User: Which surface of LSm1, a U6 snRNA-associated Sm-like protein from Hamiltosporidium, does this nanobody cover?

Target: MNNNENVLGTTDFEEFLDKEIVIMLWDGRQIYGILRSFDQYNSITIQNTREIYIHEKLYSEKDIGLVIVRGENIILLGTYKGFLNNFNKMDYLKFCEMTSAIKS

Starting nanobody: QVKLQQSGGGLVQPGGSLRLSCAASESISSFFYMGWYRQAPGNQRELVATILSDGRTRYADSVKGRFTISRDNAKNTVYLQMNNLEPGDTAVYYCNLWRFVAPLLFESYWGQGTQVTVSS

In silico complex, binder last:
């Protein structure tokens, strides 16, 4: 039941260094990748980053490489523990086509 | 499937007010992120206001002090109160709600869009 994640607030990023993390952002993205660095302003660097898209039991992802995220844009952060294994991966272009038909 | 039904838009004079509504087909207490975005012709969609289930809010600088996001869990509705409207607020407004589908993983849902037109 416990999601084994930490909500950003007084988060100590050090415990997440070199671990795969999941992040939810204020701009409506959710991403995962490997935390490589952080600074005193909670800006972080994430390597091998993928943006995640979910619809029902399906998911897709887009590789976005190395990213820098400002701490003020992070809503939630926690350790990735393979949760996507419970979903069925779909080709990104097909996923976009499908969700485009669902979105207004 | 969660359905989001928007209402409350229309034509208004500068300085006027509108309240946008986004009614969910399921309880909004299950949603962590509730937000409003807008898109004017020729522009990219931009974040206007967000309220999280934990009470945190964020507003775009261009609307701060004029717009207020709120929710009514009993009515399963998210609101955007828009005061002192300006022609630059003319856009299609979309609500966007997210809920957990797994630990730290979210599915998002979008309303159909509501036109807001501010002109003299």
């Amino acid at each position: 039941m416990n999601n084994n994640e930490n909500v950003l607030g007084t988060t100590d990023f050090e415990e997440f260094l070199d671990k795969e993390i999941v992040i939810m952002l204020w701009d409506g993205r959710q991403i995962y990748g490997i935390l490589r660095s952080f600074d005193q302003y909670n800006s972080i660097t994430i390597q091998n980053t993928r943006e995640i898209y979910i619809h029902e039991k399906l998911y897709s992802e887009k590789d976005i490489g190395l990213v820098i995220v400002r701490g003020e844009n992070i809503i939630l952060l926690g350790t990735y523990k393979g949760f996507l294994n419970n979903f069925n991966k779909m080709d990104y272009l097909k996923f976009c086509e499908m969700t485009s038909a669902i979105k207004s | 499937q969660v359905k989001l039904q928007q209402s409350g838009g229309g034509l208004v004079q500068p300085g006027g007010s509108l309240r946008l509504s986004c009614a969910a087909s399921e309880s909004i207490s299950s949603f962590f992120y509730m937000g409003w975005y807008r898109q004017a012709p020729g522009n990219q969609r931009e974040l206007v206001a967000t309220i999280l289930s934990d009470g945190r809010t964020r507003y775009a600088d261009s609307v701060k002090g004029r717009f207020t996001i709120s929710r009514d869990n009993a009515k399963n509705t998210v609101y955007l109160q828009m005061n002192n409207l300006e022609p630059g607020d003319t856009a299609v407004y979309y609500c966007n709600l997210w809920r957990f589908v797994a630990p730290l993983l979210f599915e998002s849902y979008w309303g159909q869009g509501t036109q807001v037109t501010v002109s003299s």

Reply: A largely hydrophobic one. CDR1 and CDR2 gather around target M24, W26 and I75, while CDR3 stretches across to I54, F83 and F87. Numbering is sequential along each chain, not an antibody scheme. The structures and binding effects here are computed, so however believable, they remain unmeasured.

User: The first trial is Y33M in the binder's CDR1. The tyrosine touches target M24 and I75 and hydrogen-bonds to the W26 backbone. What happens?

Reply: Predicted affinity is about unchanged, so the start remains the working design. Methionine keeps only M24, suggesting the tyrosine's hydrogen bond is dispensable.

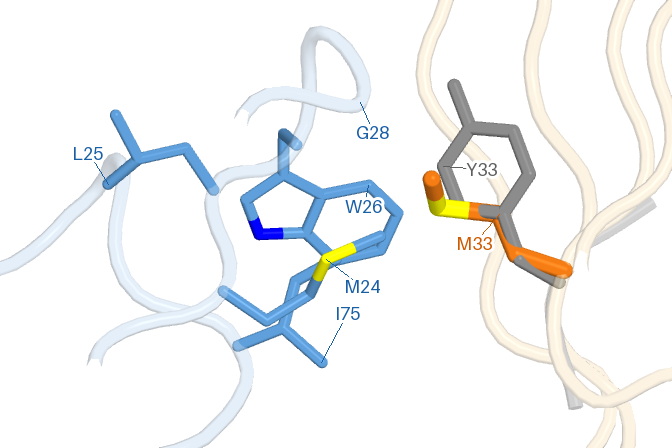
Y33M near target M24, W26 and I75, with the old side chain gray, the new one orange and target residues blue. The close-ups each come from a single predicted structure, whose polar contacts are dashed; some don't hold up in repeat predictions, and the text doesn't count them.

User: What about F106W in CDR3? The phenylalanine lies against target M24, Q30 and L76, its backbone bonding to Q30.

Reply: It ranks worse and is dropped. Tryptophan adds target V22, but binder F32, R56 and V101 lose contacts, so its bulk may unsettle the fit.

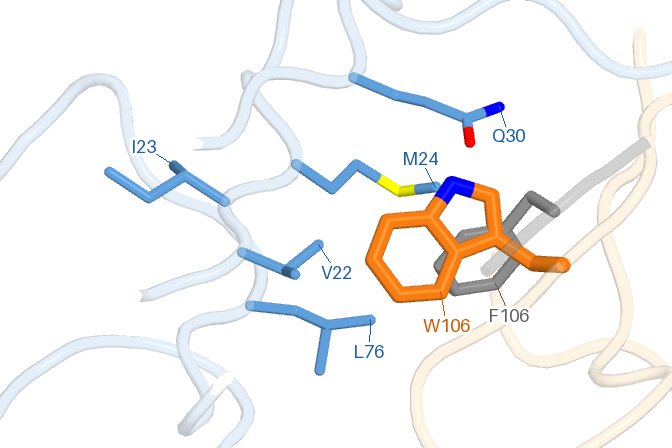
F106W beside target V22, M24, Q30 and L76.

User: L52T changes a CDR2 leucine that touches target W26 and I75.

Reply: Predicted binding is weaker. Threonine keeps W26 but loses I75, probably being too short and polar to bridge them. Leucine stays.

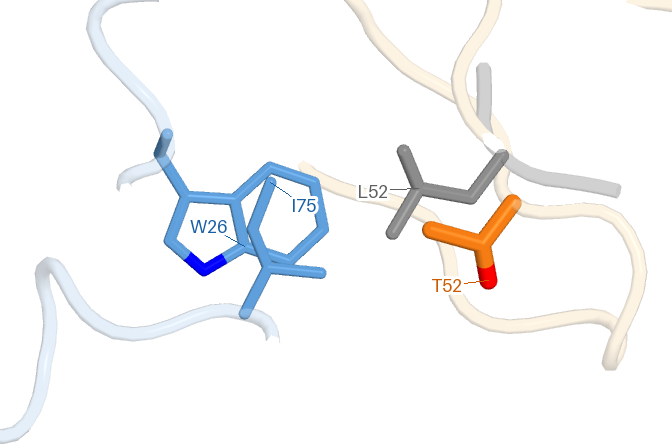
L52T with target W26 and I75.

User: And F32N+Y33L? Both old rings contact target M24 and I75, and F32 also reaches L76.

Reply: The pair ranks far worse, with no reliable pose. Polar asparagine may suit this greasy patch poorly, though the mutations aren't separated.

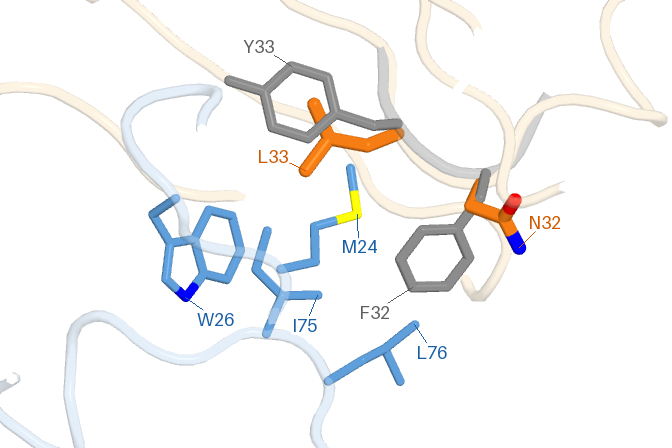
F32N+Y33L laid onto the earlier pose, by target M24, W26, I75 and L76.

User: F32Q+L52P+R56I replaces that phenylalanine, the bridging leucine, and an arginine that touches target W26 and bonds to the I75 backbone.

Reply: Predicted affinity decreases sharply, and the binder's placement becomes uncertain. Altering so much around target I75 at once plausibly removes an anchor.

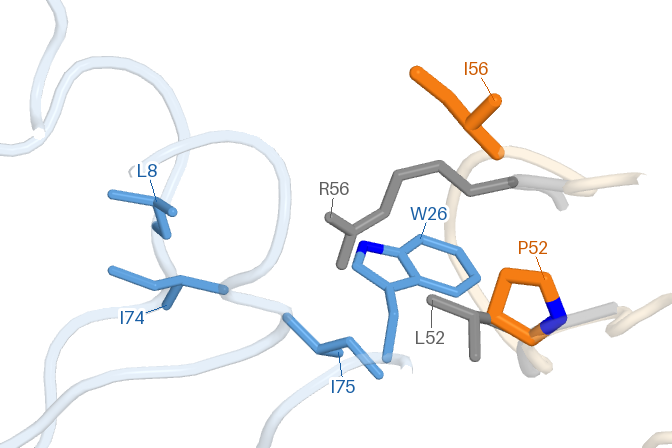
L52P and R56I laid onto the earlier pose, near target W26 and I75.

User: Take P103L+F106I+E107G. Proline touches target F83, phenylalanine M24, Q30 and L76, and glutamate I54, with bonds to H55 and the E56 backbone.

Reply: This ranks worse. The pose shifts: leucine meets target G78, isoleucine meets I54, and glycine has no lasting contact. Together they probably reshape CDR3.

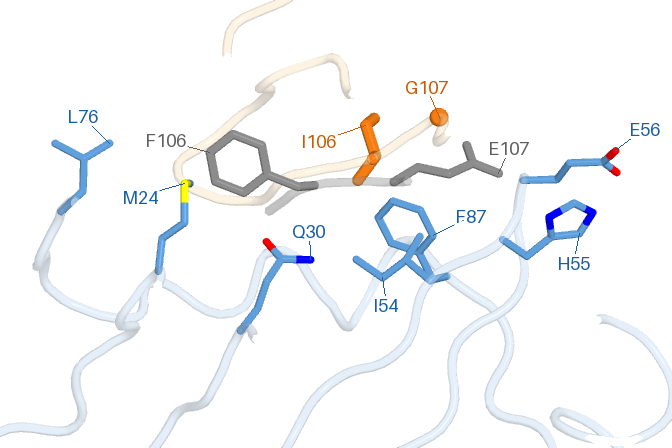
F106I and E107G among target M24, Q30, I54, H55 and E56.

User: How does T57I fare? That CDR2 threonine only grazes target W26.

Reply: Predicted binding is stronger, and this becomes the working design. Isoleucine also just brushes W26, so the contacts don't explain the gain.

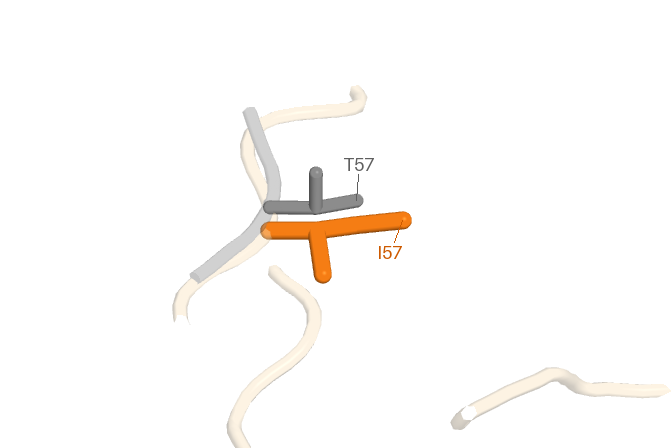
T57I, with no target residue close enough to draw.

User: Next is F32M+R58I+F100R. F32 covers target M24, I75 and L76, and F100 grazes L76. R58 lies on W26, bonding to N73 and the E72 backbone.

Reply: It ranks much worse and yields no trustworthy pose. Isoleucine cannot make arginine's side-chain hydrogen bonds, one possible cause among several.

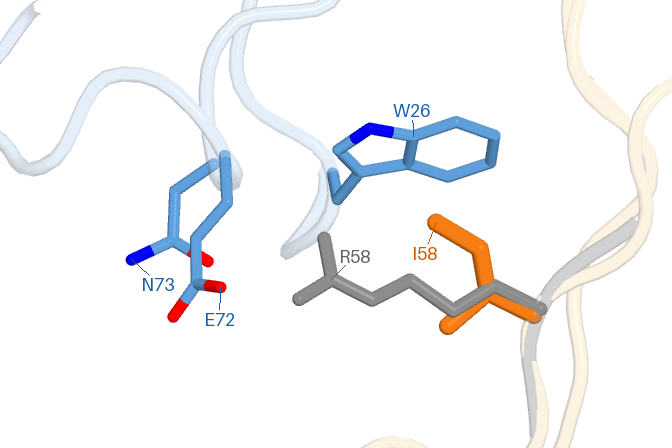
R58I laid onto the earlier pose, by target W26, E72 and N73.

User: What of Y33L+R56L+E107L? The old residues touch target M24, W26 and I75; W26; and I54, H55 and E56, respectively.

Reply: Predicted binding is far weaker. L33 touches target W26, L107 keeps only I54, and L56 makes no steady contact. Binder F32 and L52 lose I75 and R58 loses N73, suggesting a wider loosening.

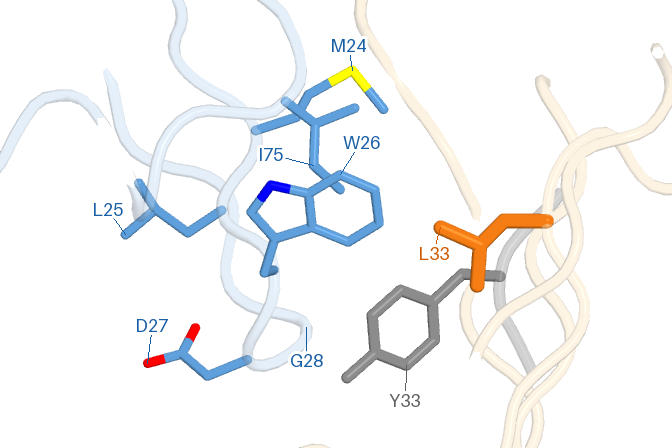
Y33L near target M24, W26 and I75.

User: L104Y swaps a CDR3 leucine resting on target V22, L76 and G78.

Reply: The ranking holds about level, so leucine stays. Tyrosine trades target L76 for L77, and the site apparently has room for a ring.

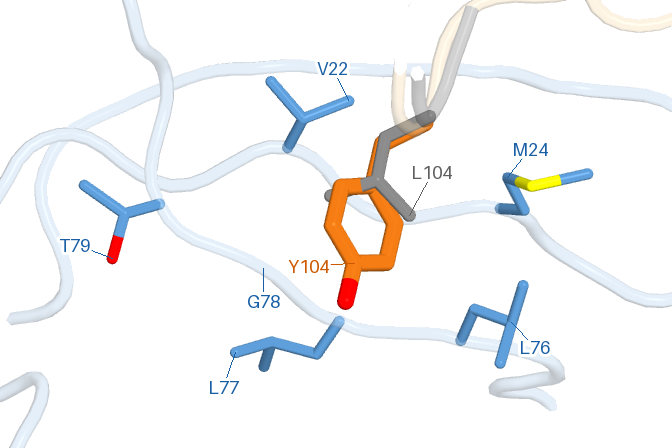
L104Y beside target V22, L76, L77 and G78.

User: And R58Y+L105V? Arginine has its target W26, E72 and N73 contacts, while leucine nestles among I54, F83, L84 and F87.

Reply: Predicted affinity decreases greatly. Tyrosine keeps W26 without the hydrogen bonds, and the shorter valine loses F87. Either loss could matter.

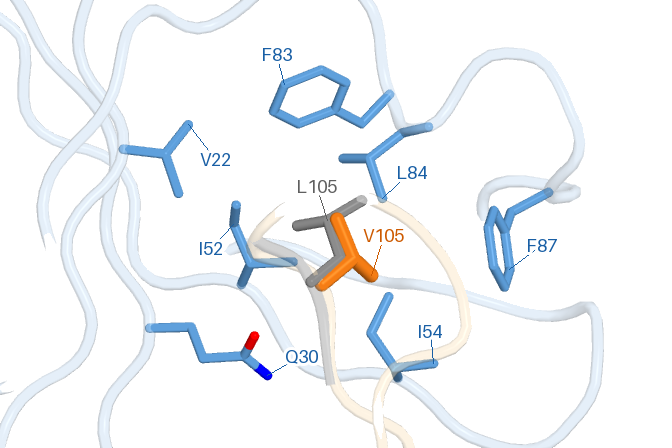
L105V among target I54, F83, L84 and F87.

User: Y33W+L105K changes that same leucine, plus the tyrosine on target M24, W26 and I75.

Reply: It ranks far worse, without a dependable pose. Putting lysine's charge in a hydrophobic pocket is probably costly, though tryptophan may contribute.

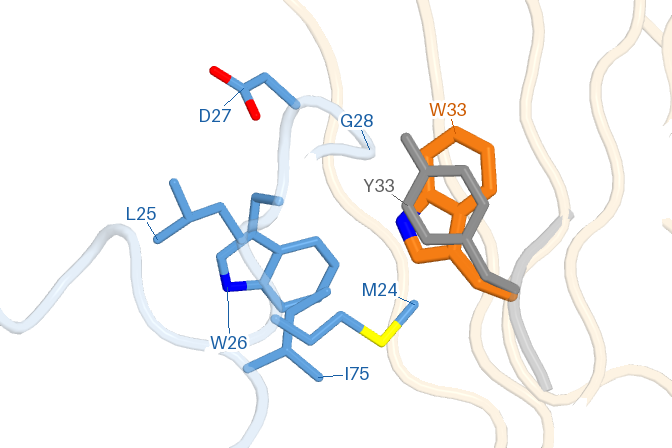
Y33W laid onto the earlier pose, near target M24, W26 and I75.

User: Does P103A matter? The proline touches target F83.

Reply: Predicted binding is essentially unchanged, and proline is kept. Alanine also reaches F83, so the rigid ring seems unnecessary.

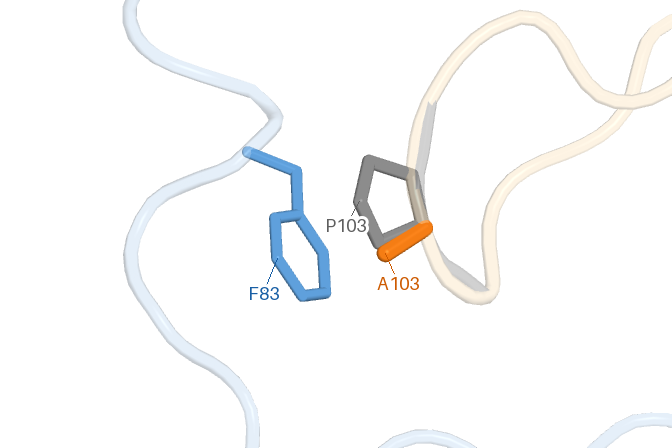
P103A next to target F83.

User: Consider L104I+F106L. Leucine contacts target V22, L76 and G78, and phenylalanine M24 and Q30, with its backbone bond to Q30.

Reply: Predicted affinity increases, making this the working design. I104 exchanges target L76 for F83, while L106 leaves M24 but keeps Q30 and the bond. The loop may settle more comfortably, though neither mutation can be credited alone.

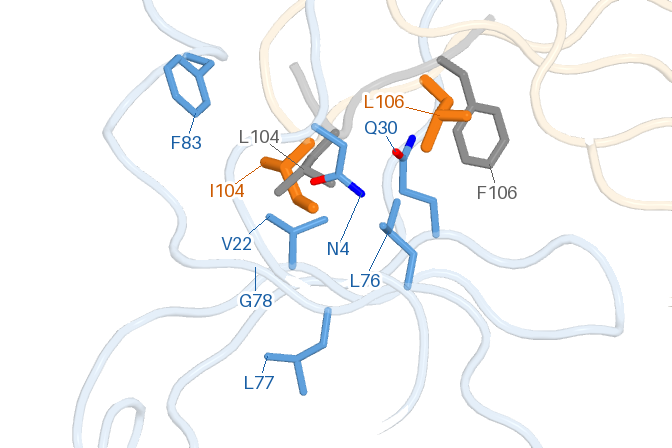
L104I+F106L with target V22, Q30, G78 and F83.

User: R58G+L106I alters the arginine on target W26, E72 and N73 and the leucine on Q30.

Reply: It ranks much worse, and no convincing pose emerges. Glycine gives up all of arginine's side-chain contacts, and isoleucine's branching might strain CDR3.

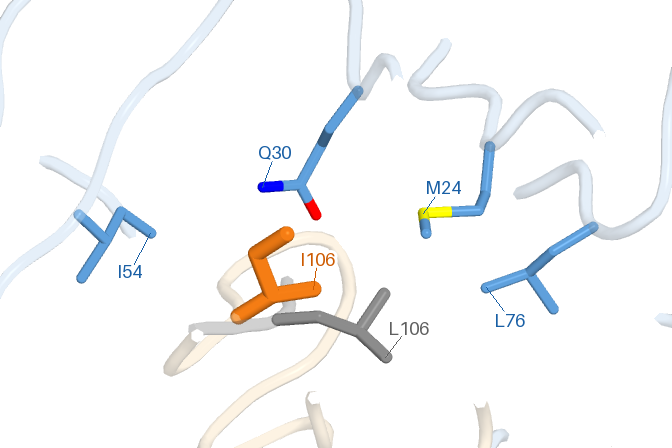
L106I laid onto the earlier pose, near target M24 and Q30.

User: What about L105Y, where leucine now sits among target V22, I54, F83 and L84?

Reply: Predicted binding is much weaker. The binder adopts a different pose, with tyrosine on target T79. The pocket probably cannot hold the larger, more polar ring.

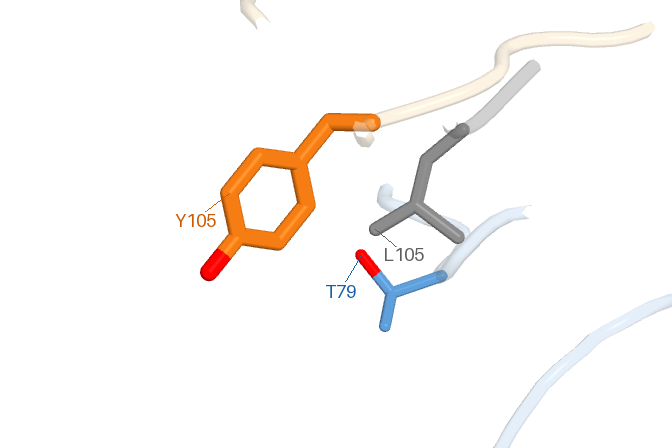
L105Y by target T79, with the old binder laid onto the new pose.

User: V101F+A102L enlarges two CDR3 residues. Valine touches target I54 and F87, and alanine F83.

Reply: Predicted affinity decreases steeply. F101 keeps only F87 and L102 stays on F83, while binder P103 and E107 lose contacts. The added bulk may displace the loop.

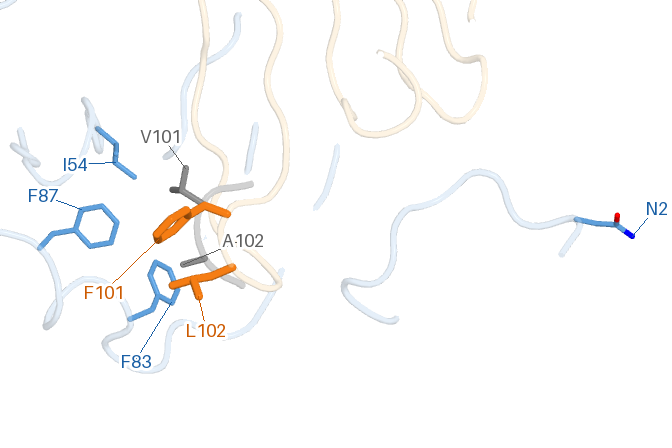
V101F+A102L beside target I54, F83 and F87.

User: And F32Y+R56Y+F100M? F32 touches target I75 and L76, R56 touches W26 and bonds to the I75 backbone, and F100 contacts L76.

Reply: This ranks far worse. Y32 keeps its partners, but Y56 lacks the bond, M100 scarcely reaches L76, and binder R58 loses target N73. These losses may add up.

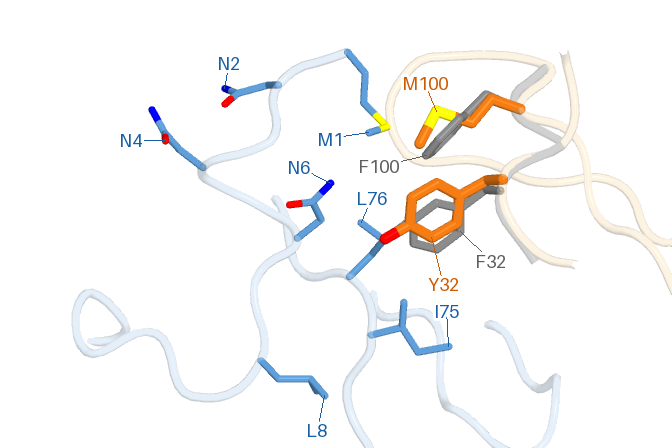
F32Y and F100M near target I75 and L76.

User: How about I28M+Y33L+E107S? I28 has no steady contact. Y33 touches target M24, W26, G28 and I75, and E107 touches I54 and H55, bonding to the E56 backbone.

Reply: It ranks better and becomes the working design. M28 stays off the target, L33 keeps only M24, and S107 retains I54 and the E56 bond. Binder framework residues R45 and L47 gain target I102 and D27, so smaller side chains may let the framework approach. No single mutation is isolated.

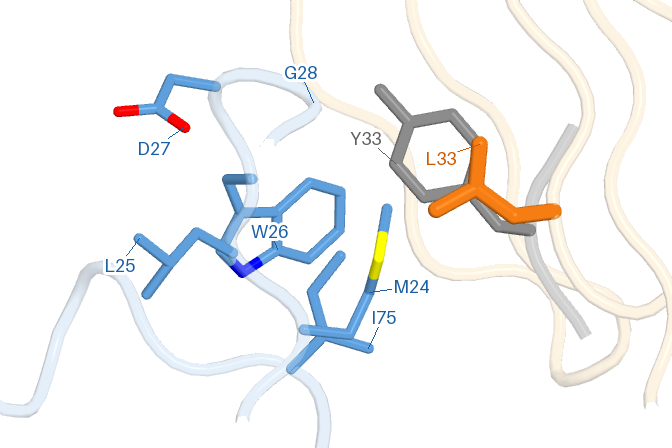
Y33L alongside target M24, W26 and D27.

User: Which design is best overall?

Reply: That one, carrying I28M+Y33L+T57I+L104I+F106L+E107S. It ranks far better than the start, with a confidently predicted interface.

Final nanobody: QVKLQQSGGGLVQPGGSLRLSCAASESMSSFFLMGWYRQAPGNQRELVATILSDGRIRYADSVKGRFTISRDNAKNTVYLQMNNLEPGDTAVYYCNLWRFVAPILLSSYWGQGTQVTVSS

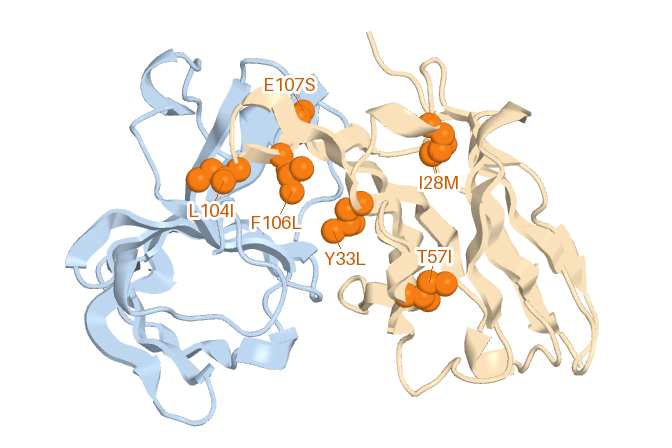
The final complex, target pale blue and binder pale orange, with side chains that differ from the start as orange spheres.

User: So what does this target want from a binder?

Reply: The predictions favor well-fitted hydrophobic side chains supported by hydrogen bonds. The clearest cases are leucine at binder 52, bridging target W26 and I75, and leucine at 105, among target V22, I54, F83 and L84. They also favor keeping binder F32 on target I75 and L76, R56 on W26, and R58 bonded to E72 and N73, although those three only change alongside other mutations.

In CDR3, the preferred combination is small residues at 101 and 102, isoleucine at 104, leucine at 106 with its backbone bonded to target Q30, and serine at 107. Isoleucine at 57 helps for unclear reasons, and positions 33, 103 and 104 tolerate some variety.

The predictions argue against large rings like tyrosine at 105 or tryptophan at 106, and against threonine at 52. More tentatively, they disfavor polar residues at 32, charge at 105 and extra bulk at 101 and 102.